# A nanobody against a DUF3887 domain protein

The starting design was a nanobody (VHH) modelled against a DUF3887 domain-containing protein from Methanolinea sp. SDB. All structures and outcomes here were computed, so they forecast binding and do not measure it. Numbering is sequential along each chain, without an antibody scheme.

Target sequence, possibly a single domain: MIAFADPVTDNLMQGFSENNYTLYSRDFSVQMREGLDESVFEENRAMILSKIGPYVSRGDPVVTESGEYLIVRYPGEFVQEKDVEIRVVFRKGDDSHQVYGLWFNSPKLRS

Starting nanobody: DVQLQASGGGSVQAGGSLRLSCVASQNLFGVFKLGWYRQVPGSQRERVALIEYRRTEYAGSVEGRFTISRDNAKNSIYLQMNNLKPEDSAVYYCRARNPLSYWGQGTQVTVSS

Predicted structure:
């Protein structure tokens, strides 16, 4: 189990809930911050809210490894859809626990 | 795992147009680098077009003729190919990266003179 992933993800999802990019991006790597800047965050957040509503909670993650990355997948509950995957990607051996990738996935988000 | 399904290839005469589509098995909202690549037998896979949310980049050989786009609502990226030339003939692959790379199966494009 990767103990740091839960608090990083909880902070990230708090930023999502509060529409707070500074909080949302607190643990982003440089590469992640360049791709997912504040305007992209606002656009993505609006799309997610329109399809599945506000974030409610998460369950316990499943962790897998792929190359130099650790892929942490949380089951997430949103007001309008219970089975939403929250995928957070970290790098092995990165003691700063930076986020290198972030995905939200569900049937409603795919439609 | 993200699965990508590319389609829209086919045969066309020089000067014609084709539109390639690539549909993802997961939404693309967090994916910041998407692209199209192409390969002819015996050559390395070459980058054709990239899109990062708002920025696009094209290989010099296709600039002005090809347009990459994304439709996050449909979990799709597209490549509109206009004024096709015989040298555009190749297998075209889509790619999503965040930060792991996921590749689609190729779709063949054949342009006859």
């Amino acid at each position: 189990m990767i103990a740091f992933a839960d608090p990083v993800t909880d902070n990230l999802m708090q930023g999502f809930s509060e529409n707070n990019y500074t909080l949302y991006s607190r643990d982003f790597s440089v590469q992640m911050r360049e791709g997912l800047d504040e305007s992209v965050f606002e656009e993505n957040r609006a799309m997610i809210l329109s399809k599945i509503g506000p974030y409610v909670s998460r369950g316990d993650p499943v962790v897998t490894e792929s190359g130099e990355y650790l892929i942490v997948r949380y089951p997430g509950e949103f007001v309008q859809e219970k089975d939403v995957e929250i995928r957070v990607v970290f790098r092995k051996g990165d003691d700063s626990h930076q986020v290198y990738g972030l995905w939200f996935n569900s049937p409603k988000l795919r439609s | 795992d993200v699965q990508l399904q590319a389609s829209g290839g086919g045969s066309v005469q020089a000067g014609g147009s084709l539109r390639l589509s690539c549909v993802a098995s997961q939404n693309l909202f967090g994916v910041f680098k998407l692209g199209w690549y192409r390969q002819v037998p015996g050559s390395q896979r070459e980058r054709v077009a990239l899109i990062e949310y708002r920025r696009t980049e094209y290989a010099g050989s296709v600039e002005g003729r090809f347009t990459i786009s994304r439709d996050n609502a449909k979990n799709s990226i597209y490549l509109q190919m206009n004024n096709l030339k015989p040298e555009d003939s190749a297998v075209y692959y889509c790619r999503a990266r965040n930060p792991l790379s996921y590749w689609g199966q190729g779709t063949q494009v054949t342009v006859s003179s």

The binder spanned helices and strands. In CDR1, Asn27 hydrogen-bonded to target Phe104 and Asn105, Phe29 lay against target Met47, Ile48 and Leu109, and Phe32 met target Gly35. CDR2 reached target residues from Gly35 to Glu43. In CDR3, Pro99 and Leu100 covered a strand surface formed by target Ser66, Tyr69, Ile71, Val89 and Tyr100. Several binder residues surrounded target Trp103.

Each step was built on, and compared with, the incumbent, the best design up to that point.

## The helical face and its neighbours

Step 1 changed Tyr53 to Gly in CDR2, and computed binding went up. The tyrosine had rested on target Gly35 and Val40, which glycine hardly reached. Binder Glu52 now met Gly35, and binder Gln26 gained a hydrogen bond to target Asn105. Removing the ring may have let the loops settle more comfortably. Gly53 was carried forward.

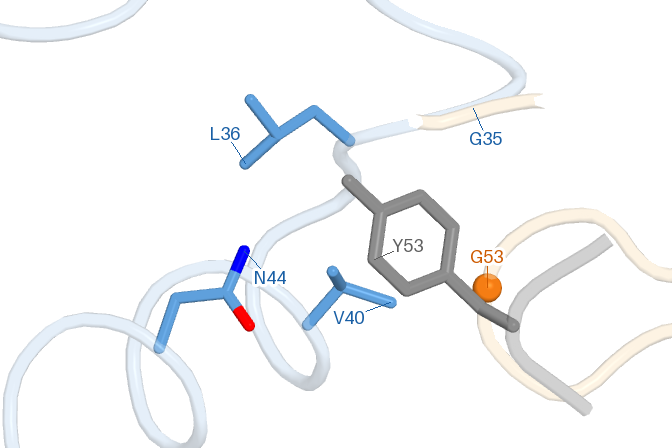
Tyr53 to Gly near target Gly35 and Val40, with the old side chain gray, the new residue orange and the target blue. Dashes in these pictures mark polar contacts in a single prediction; the text goes by what most predictions agree on, which may be fewer bonds.

Step 2 combined Phe32 to Leu with Tyr102 to Ser, for a large predicted loss. Phe32 had covered target Met32 and Gly35, and CDR3's Tyr102 had leaned on target Trp103. The variant could not be placed reliably. Either aromatic ring, or both, may have been needed.

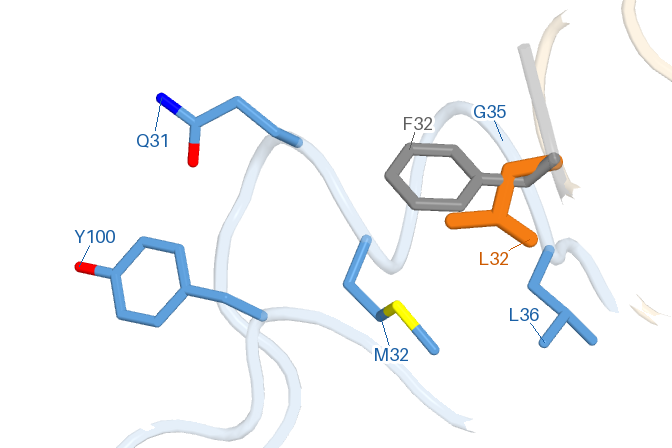
Phe32 to Leu, overlaid on the earlier pose, near target Gln31, Met32 and Gly35.

Step 3 paired Asn27 to Asp with Phe29 to Met, and computed binding went down. Methionine preserved Phe29's contacts, but aspartate lost the hydrogen bonds to target Trp103, Phe104 and Asn105. Asparagine can donate through its side-chain amide and aspartate cannot, which makes position 27 the likelier cause, though neither substitution was tested alone.

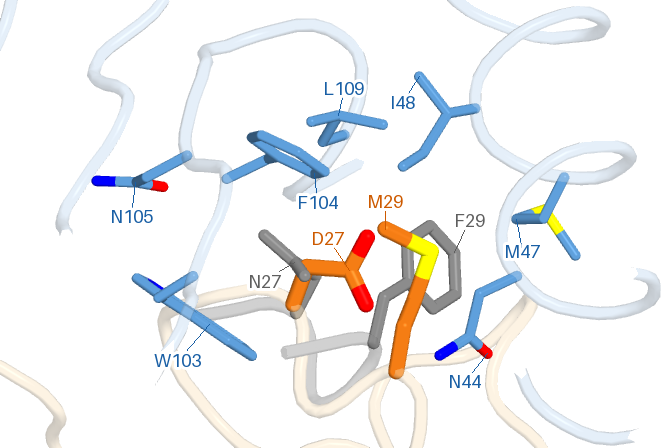
Asn27 to Asp and Phe29 to Met among target Met47, Ile48, Trp103 and Phe104.

## CDR3 and CDR1 along the strands

In step 4, Leu100 to Tyr sent computed binding sharply down. Leucine had sat against target Ser66 and Ile71, whereas the tyrosine variant found no dependable pose. Its length or its polar hydroxyl may have fitted poorly on this largely hydrophobic patch.

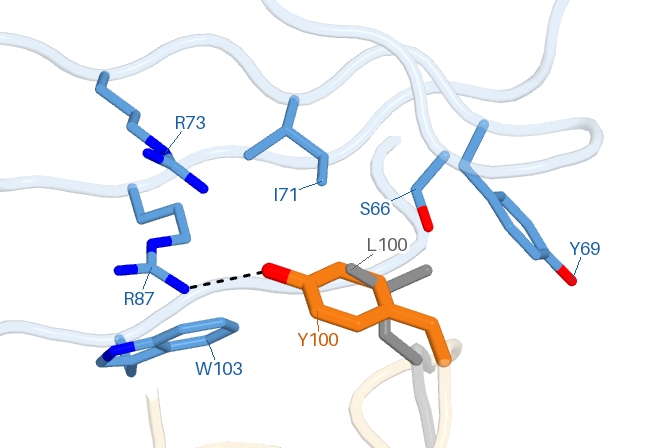
Leu100 to Tyr near target Ser66, Tyr69 and Ile71.

Step 5, Asn98 to Asp, brought a predicted loss. Asparagine had touched target Gly101 and hydrogen-bonded to the backbone of target Leu102. Aspartate exchanged that bond for one to target Trp103, perhaps too little compensation for partly burying a charge.

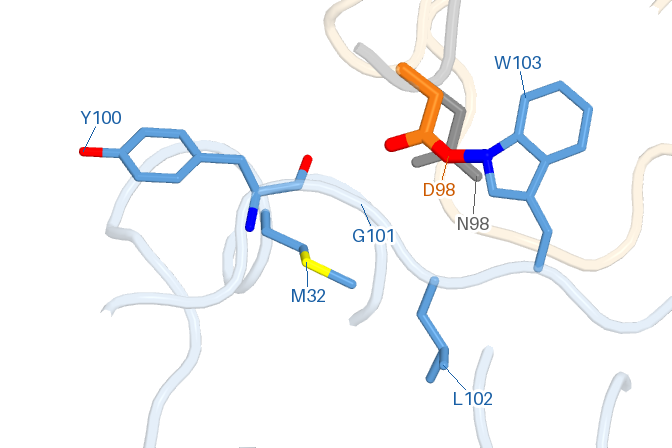
Asn98 to Asp beside target Gly101, Leu102 and Trp103.

Step 6 changed Phe29 to Leu and Leu100 to Phe, producing a predicted gain. Leu29 kept the backbone hydrogen bond to target Asn44 and the contact with Ile48, but gave up Met47 and Leu109. Phe100 extended its coverage from target Ser66 and Ile71 to Tyr69 and Val89. Binder Asp1 gained a salt bridge to target Arg87, while Asn98 lost its backbone partner.

Both substitutions were kept, and their contributions could not be separated. Since a ring evidently fitted at position 100, tyrosine's hydroxyl was probably the earlier obstacle.

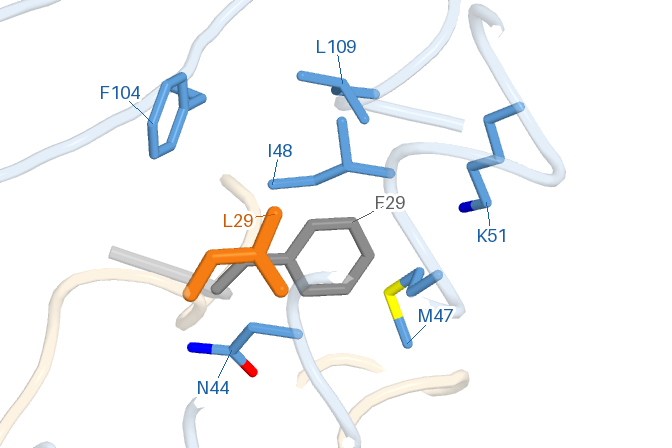
Phe29 to Leu near target Asn44, Met47 and Ile48.

Step 7 took Pro99 to Ala, and computed binding fell steeply. Proline had nestled among target Tyr69, Val89 and Tyr100, while alanine reached only Tyr69. Proline offers both a nonpolar ring and a constrained backbone, and losing either could have mattered.

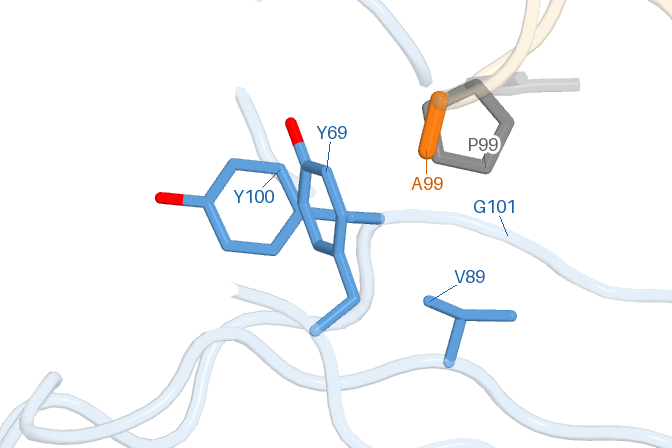
Pro99 to Ala beside target Tyr69, Val89 and Tyr100.

With Asn27 to Val, step 8 gave a large predicted loss. Valine touched target Trp103 and Asn105 but made none of asparagine's hydrogen bonds to Trp103 and Phe104. The pose shifted, and binder Leu29 lost its bond to target Asn44. Asn27 appeared to hold CDR1 in register.

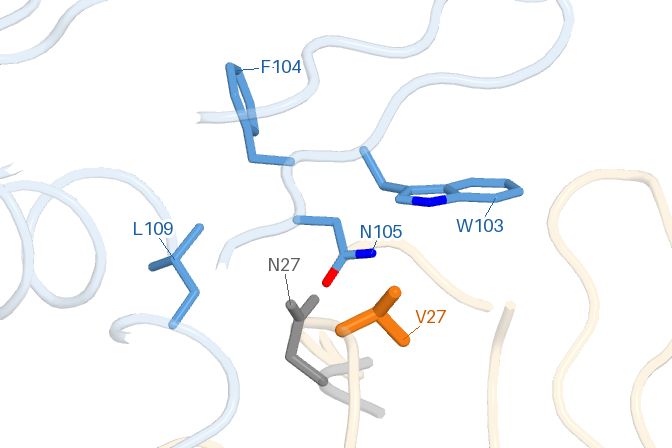
Asn27 to Val near target Trp103, Phe104 and Asn105.

## The loops between Trp103 and Glu34

Step 9 changed Val31 to Phe, and computed binding rose. In the incumbent, valine only grazed target Leu36. The larger ring reached target Trp103, plausibly filling spare room beside the indole. Binder Asn27 gained contact with target Leu109, although Gln26 lost its bond to target Asn105. This variant became the incumbent.

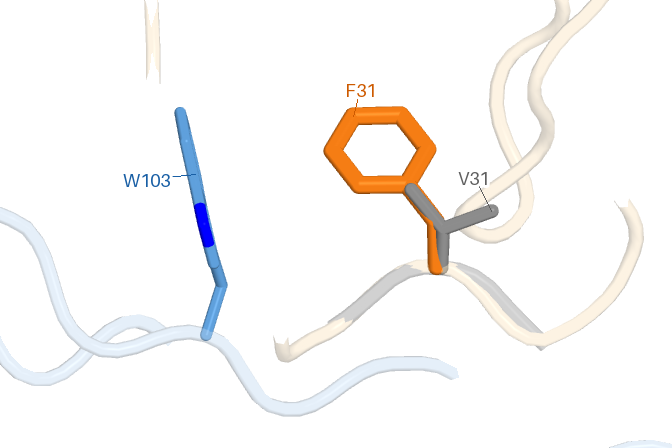
Val31 to Phe beside target Trp103.

Glu52 to Ile, in step 10, yielded a predicted gain and was retained. The binder's glutamate had lain against target Glu34, bringing like charges together. Isoleucine kept the contact and presumably relieved the repulsion. Nearby, binder Phe32 traded target Leu36 for Gln31.

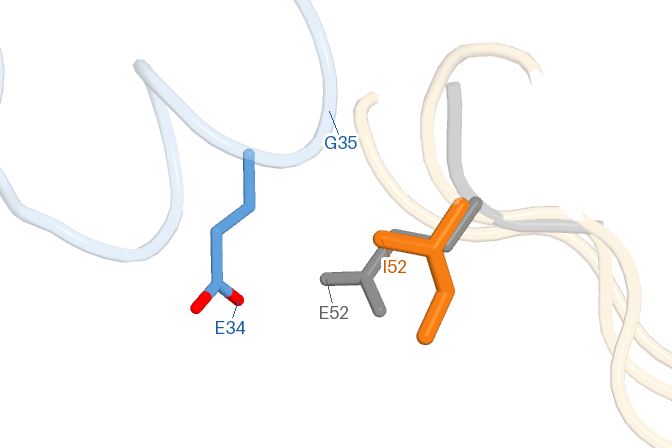
Glu52 to Ile near target Glu34 and Gly35.

Step 11 joined Phe32 to Ile with Asn98 to Asp, and computed binding dropped. Isoleucine retained the contacts with target Gln31, Met32 and Gly35. Where Asn98 had been only loosely engaged, aspartate again bonded to target Trp103, while binder Asn27 lost its bonds to that residue. Competition for the tryptophan was possible, but a cost from Ile32 could not be excluded.

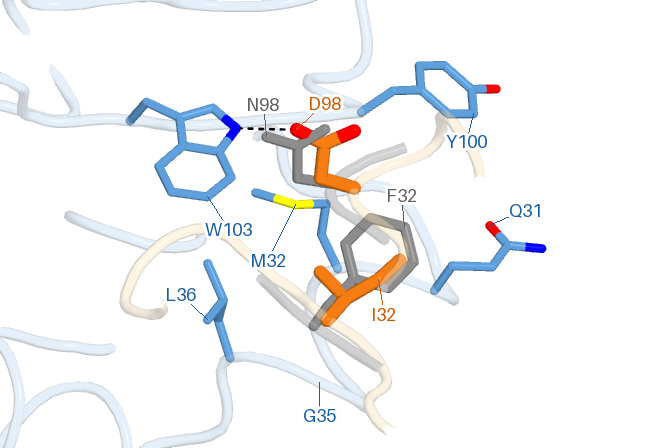
Phe32 to Ile and Asn98 to Asp near target Met32, Gly35 and Trp103.

Step 12 introduced Gln26 to Phe and Gly53 to Glu, with a large predicted loss. Phe26 stayed on target Trp103 but lacked glutamine's hydrogen bond to target Arg110. Glu53 filled the space beside target Glu34 and Gly35, bonding to the latter's backbone but approaching the negative Asp37. Binder Asn27 also loosened its hold on Trp103. Both the lost bond and the repulsion could have contributed.

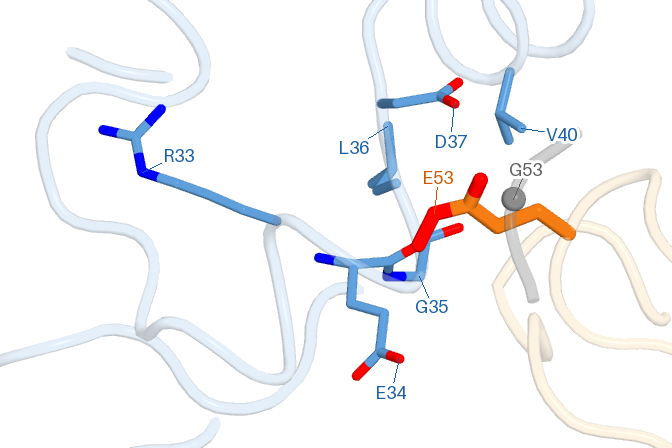
Gly53 to Glu near target Glu34, Gly35 and Asp37.

## The edges of the interface

Step 13, Arg97 to Leu with Phe100 to Leu, left computed binding about level, and the incumbent stayed. Neither residue at position 97 touched the target consistently. Leu100 kept only target Ile71 from phenylalanine's broader footprint, while binder Arg55 gained a salt bridge to target Glu34. Compensation was possible, but the result cautioned against crediting Phe100 alone for step 6.

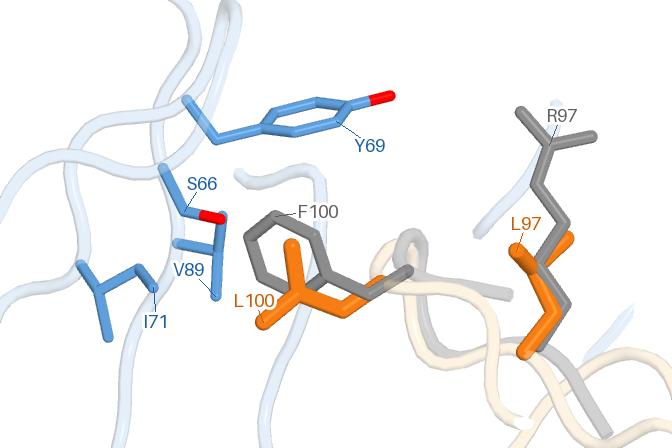
Arg97 to Leu and Phe100 to Leu, with target Ser66, Tyr69, Ile71 and Val89.

Step 14 changed Arg54 to His, with essentially no predicted change. Arginine by then only skimmed target Asp37, Ser39 and Val40. Histidine hydrogen-bonded to Ser39 and touched Val40, but these added contacts brought no evident benefit. Arg54 remained.

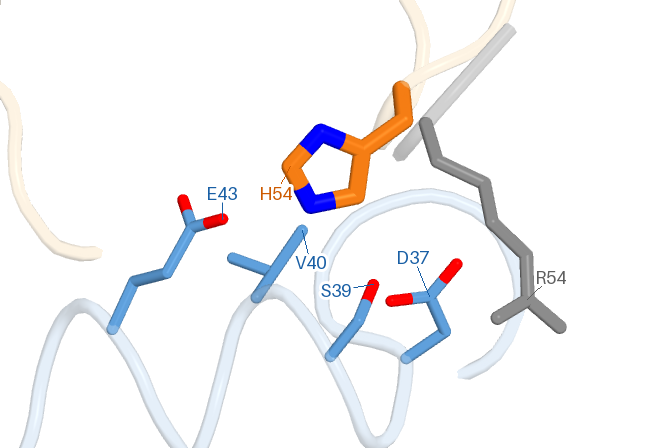
Arg54 to His near target Asp37, Ser39 and Val40.

## Across CDR1 and CDR3

In step 15, Gln26 to Arg and Leu29 to Phe lowered computed binding greatly. Arg26 lost the bond to target Arg110 and brought positive charge near target Arg87. Phe29 touched target Asn44, Met47 and Ile48 as leucine had, but without the backbone bond, and binder Asn27 disengaged from target Trp103. Earlier incumbents had accommodated Phe29, so arginine was the stronger suspect.

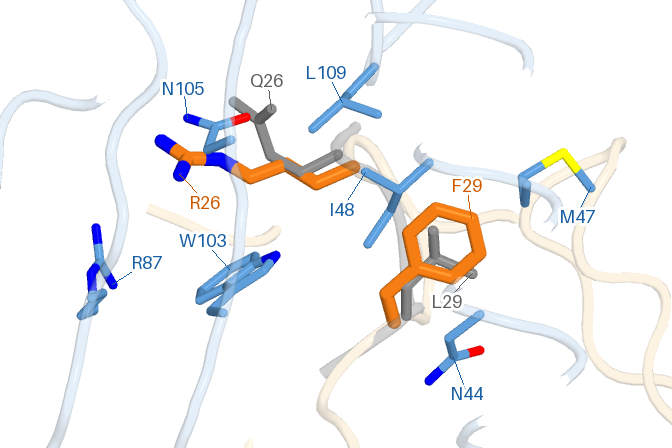
Gln26 to Arg and Leu29 to Phe among target Asn44, Ile48, Arg87 and Trp103.

Step 16, Phe31 to Ile, resulted in a predicted loss. In this incumbent the ring only brushed target Leu36 and Trp103. Isoleucine kept just the faint Leu36 contact, and binder Asn27 lost target Leu109. That contact had arrived with Phe31, suggesting that the ring partly acted by shaping CDR1.

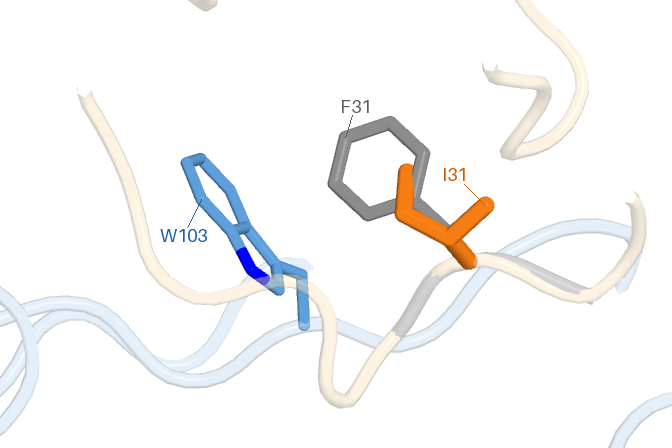
Phe31 to Ile beside target Trp103.

Step 17 combined Asn27 to Ser with Pro99 to Asn, and computed binding fell far below the incumbent's. No reliable pose emerged. Serine may have been too short for asparagine's bonds to target Trp103 and Phe104, and Asn99 too polar for the surface around target Tyr69 and Val89. Either could have sufficed.

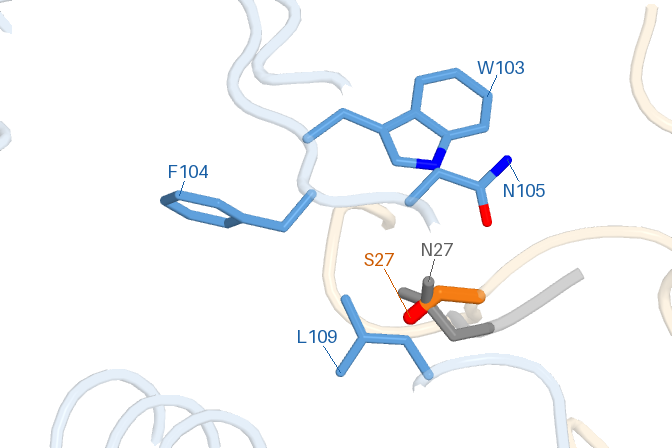
Asn27 to Ser near target Trp103, Phe104 and Leu109.

Step 18 changed Pro99 to Val, for a large predicted loss. Valine kept target Tyr69 and Tyr100 but missed Val89, as alanine had. Hydrophobicity alone seemed unable to replace proline's shape and backbone constraint.

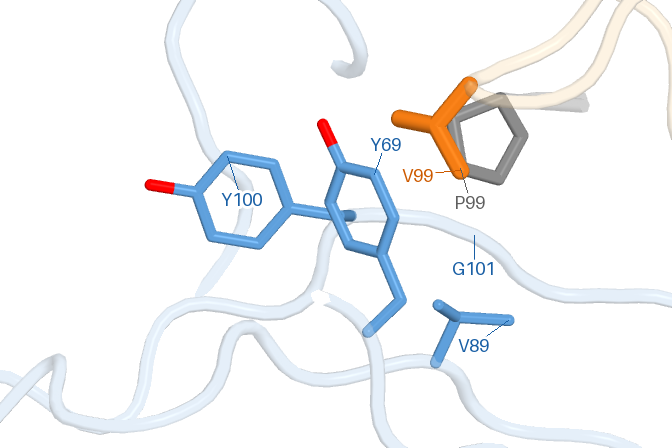
Pro99 to Val among target Tyr69, Val89 and Tyr100.

## What the predictions favor

The best design came from step 10 and carried Phe29 to Leu, Val31 to Phe, Glu52 to Ile, Tyr53 to Gly and Leu100 to Phe. Its computed binding was far above the starting design's, and its interface was modelled with confidence.

Final nanobody: DVQLQASGGGSVQAGGSLRLSCVASQNLLGFFKLGWYRQVPGSQRERVALIIGRRTEYAGSVEGRFTISRDNAKNSIYLQMNNLKPEDSAVYYCRARNPFSYWGQGTQVTVSS

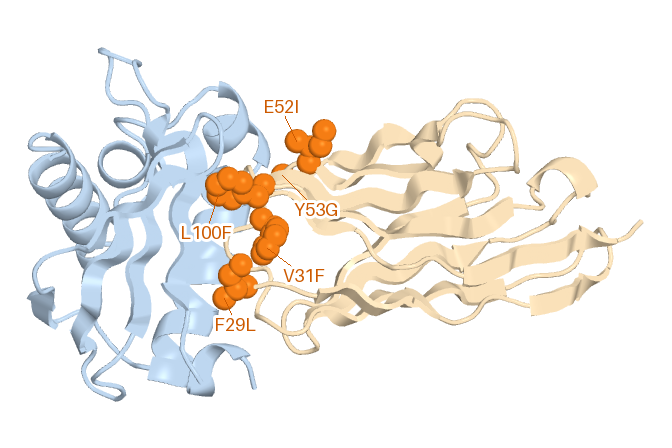
The final complex, with the target pale blue, the binder pale orange and side chains differing from the start as orange spheres.

The predictions favored two anchors on the target's strands: binder Asn27, hydrogen-bonding to target Trp103 and the Phe104 backbone, and binder Pro99, seated among target Tyr69, Val89 and Tyr100. Every variant replacing either lost computed binding. Binder position 100 suited phenylalanine or leucine, and position 31 favored phenylalanine over branched aliphatic residues.

Along the helices, the predictions favored an uncharged residue at binder position 52 facing target Glu34, and glycine over tyrosine at 53. Hydrophobic Leu29 and Phe32, and the neutral hydrogen-bonding Gln26, also looked worth keeping, though they were varied only in pairs.

The choices to avoid were tyrosine at binder position 100, aspartate at 98, acidic side chains facing target Glu34 or Asp37, and probably positive charge near target Arg87. An added hydrogen bond did not by itself raise predicted binding, whereas removing a crowded ring or a likely repulsion could.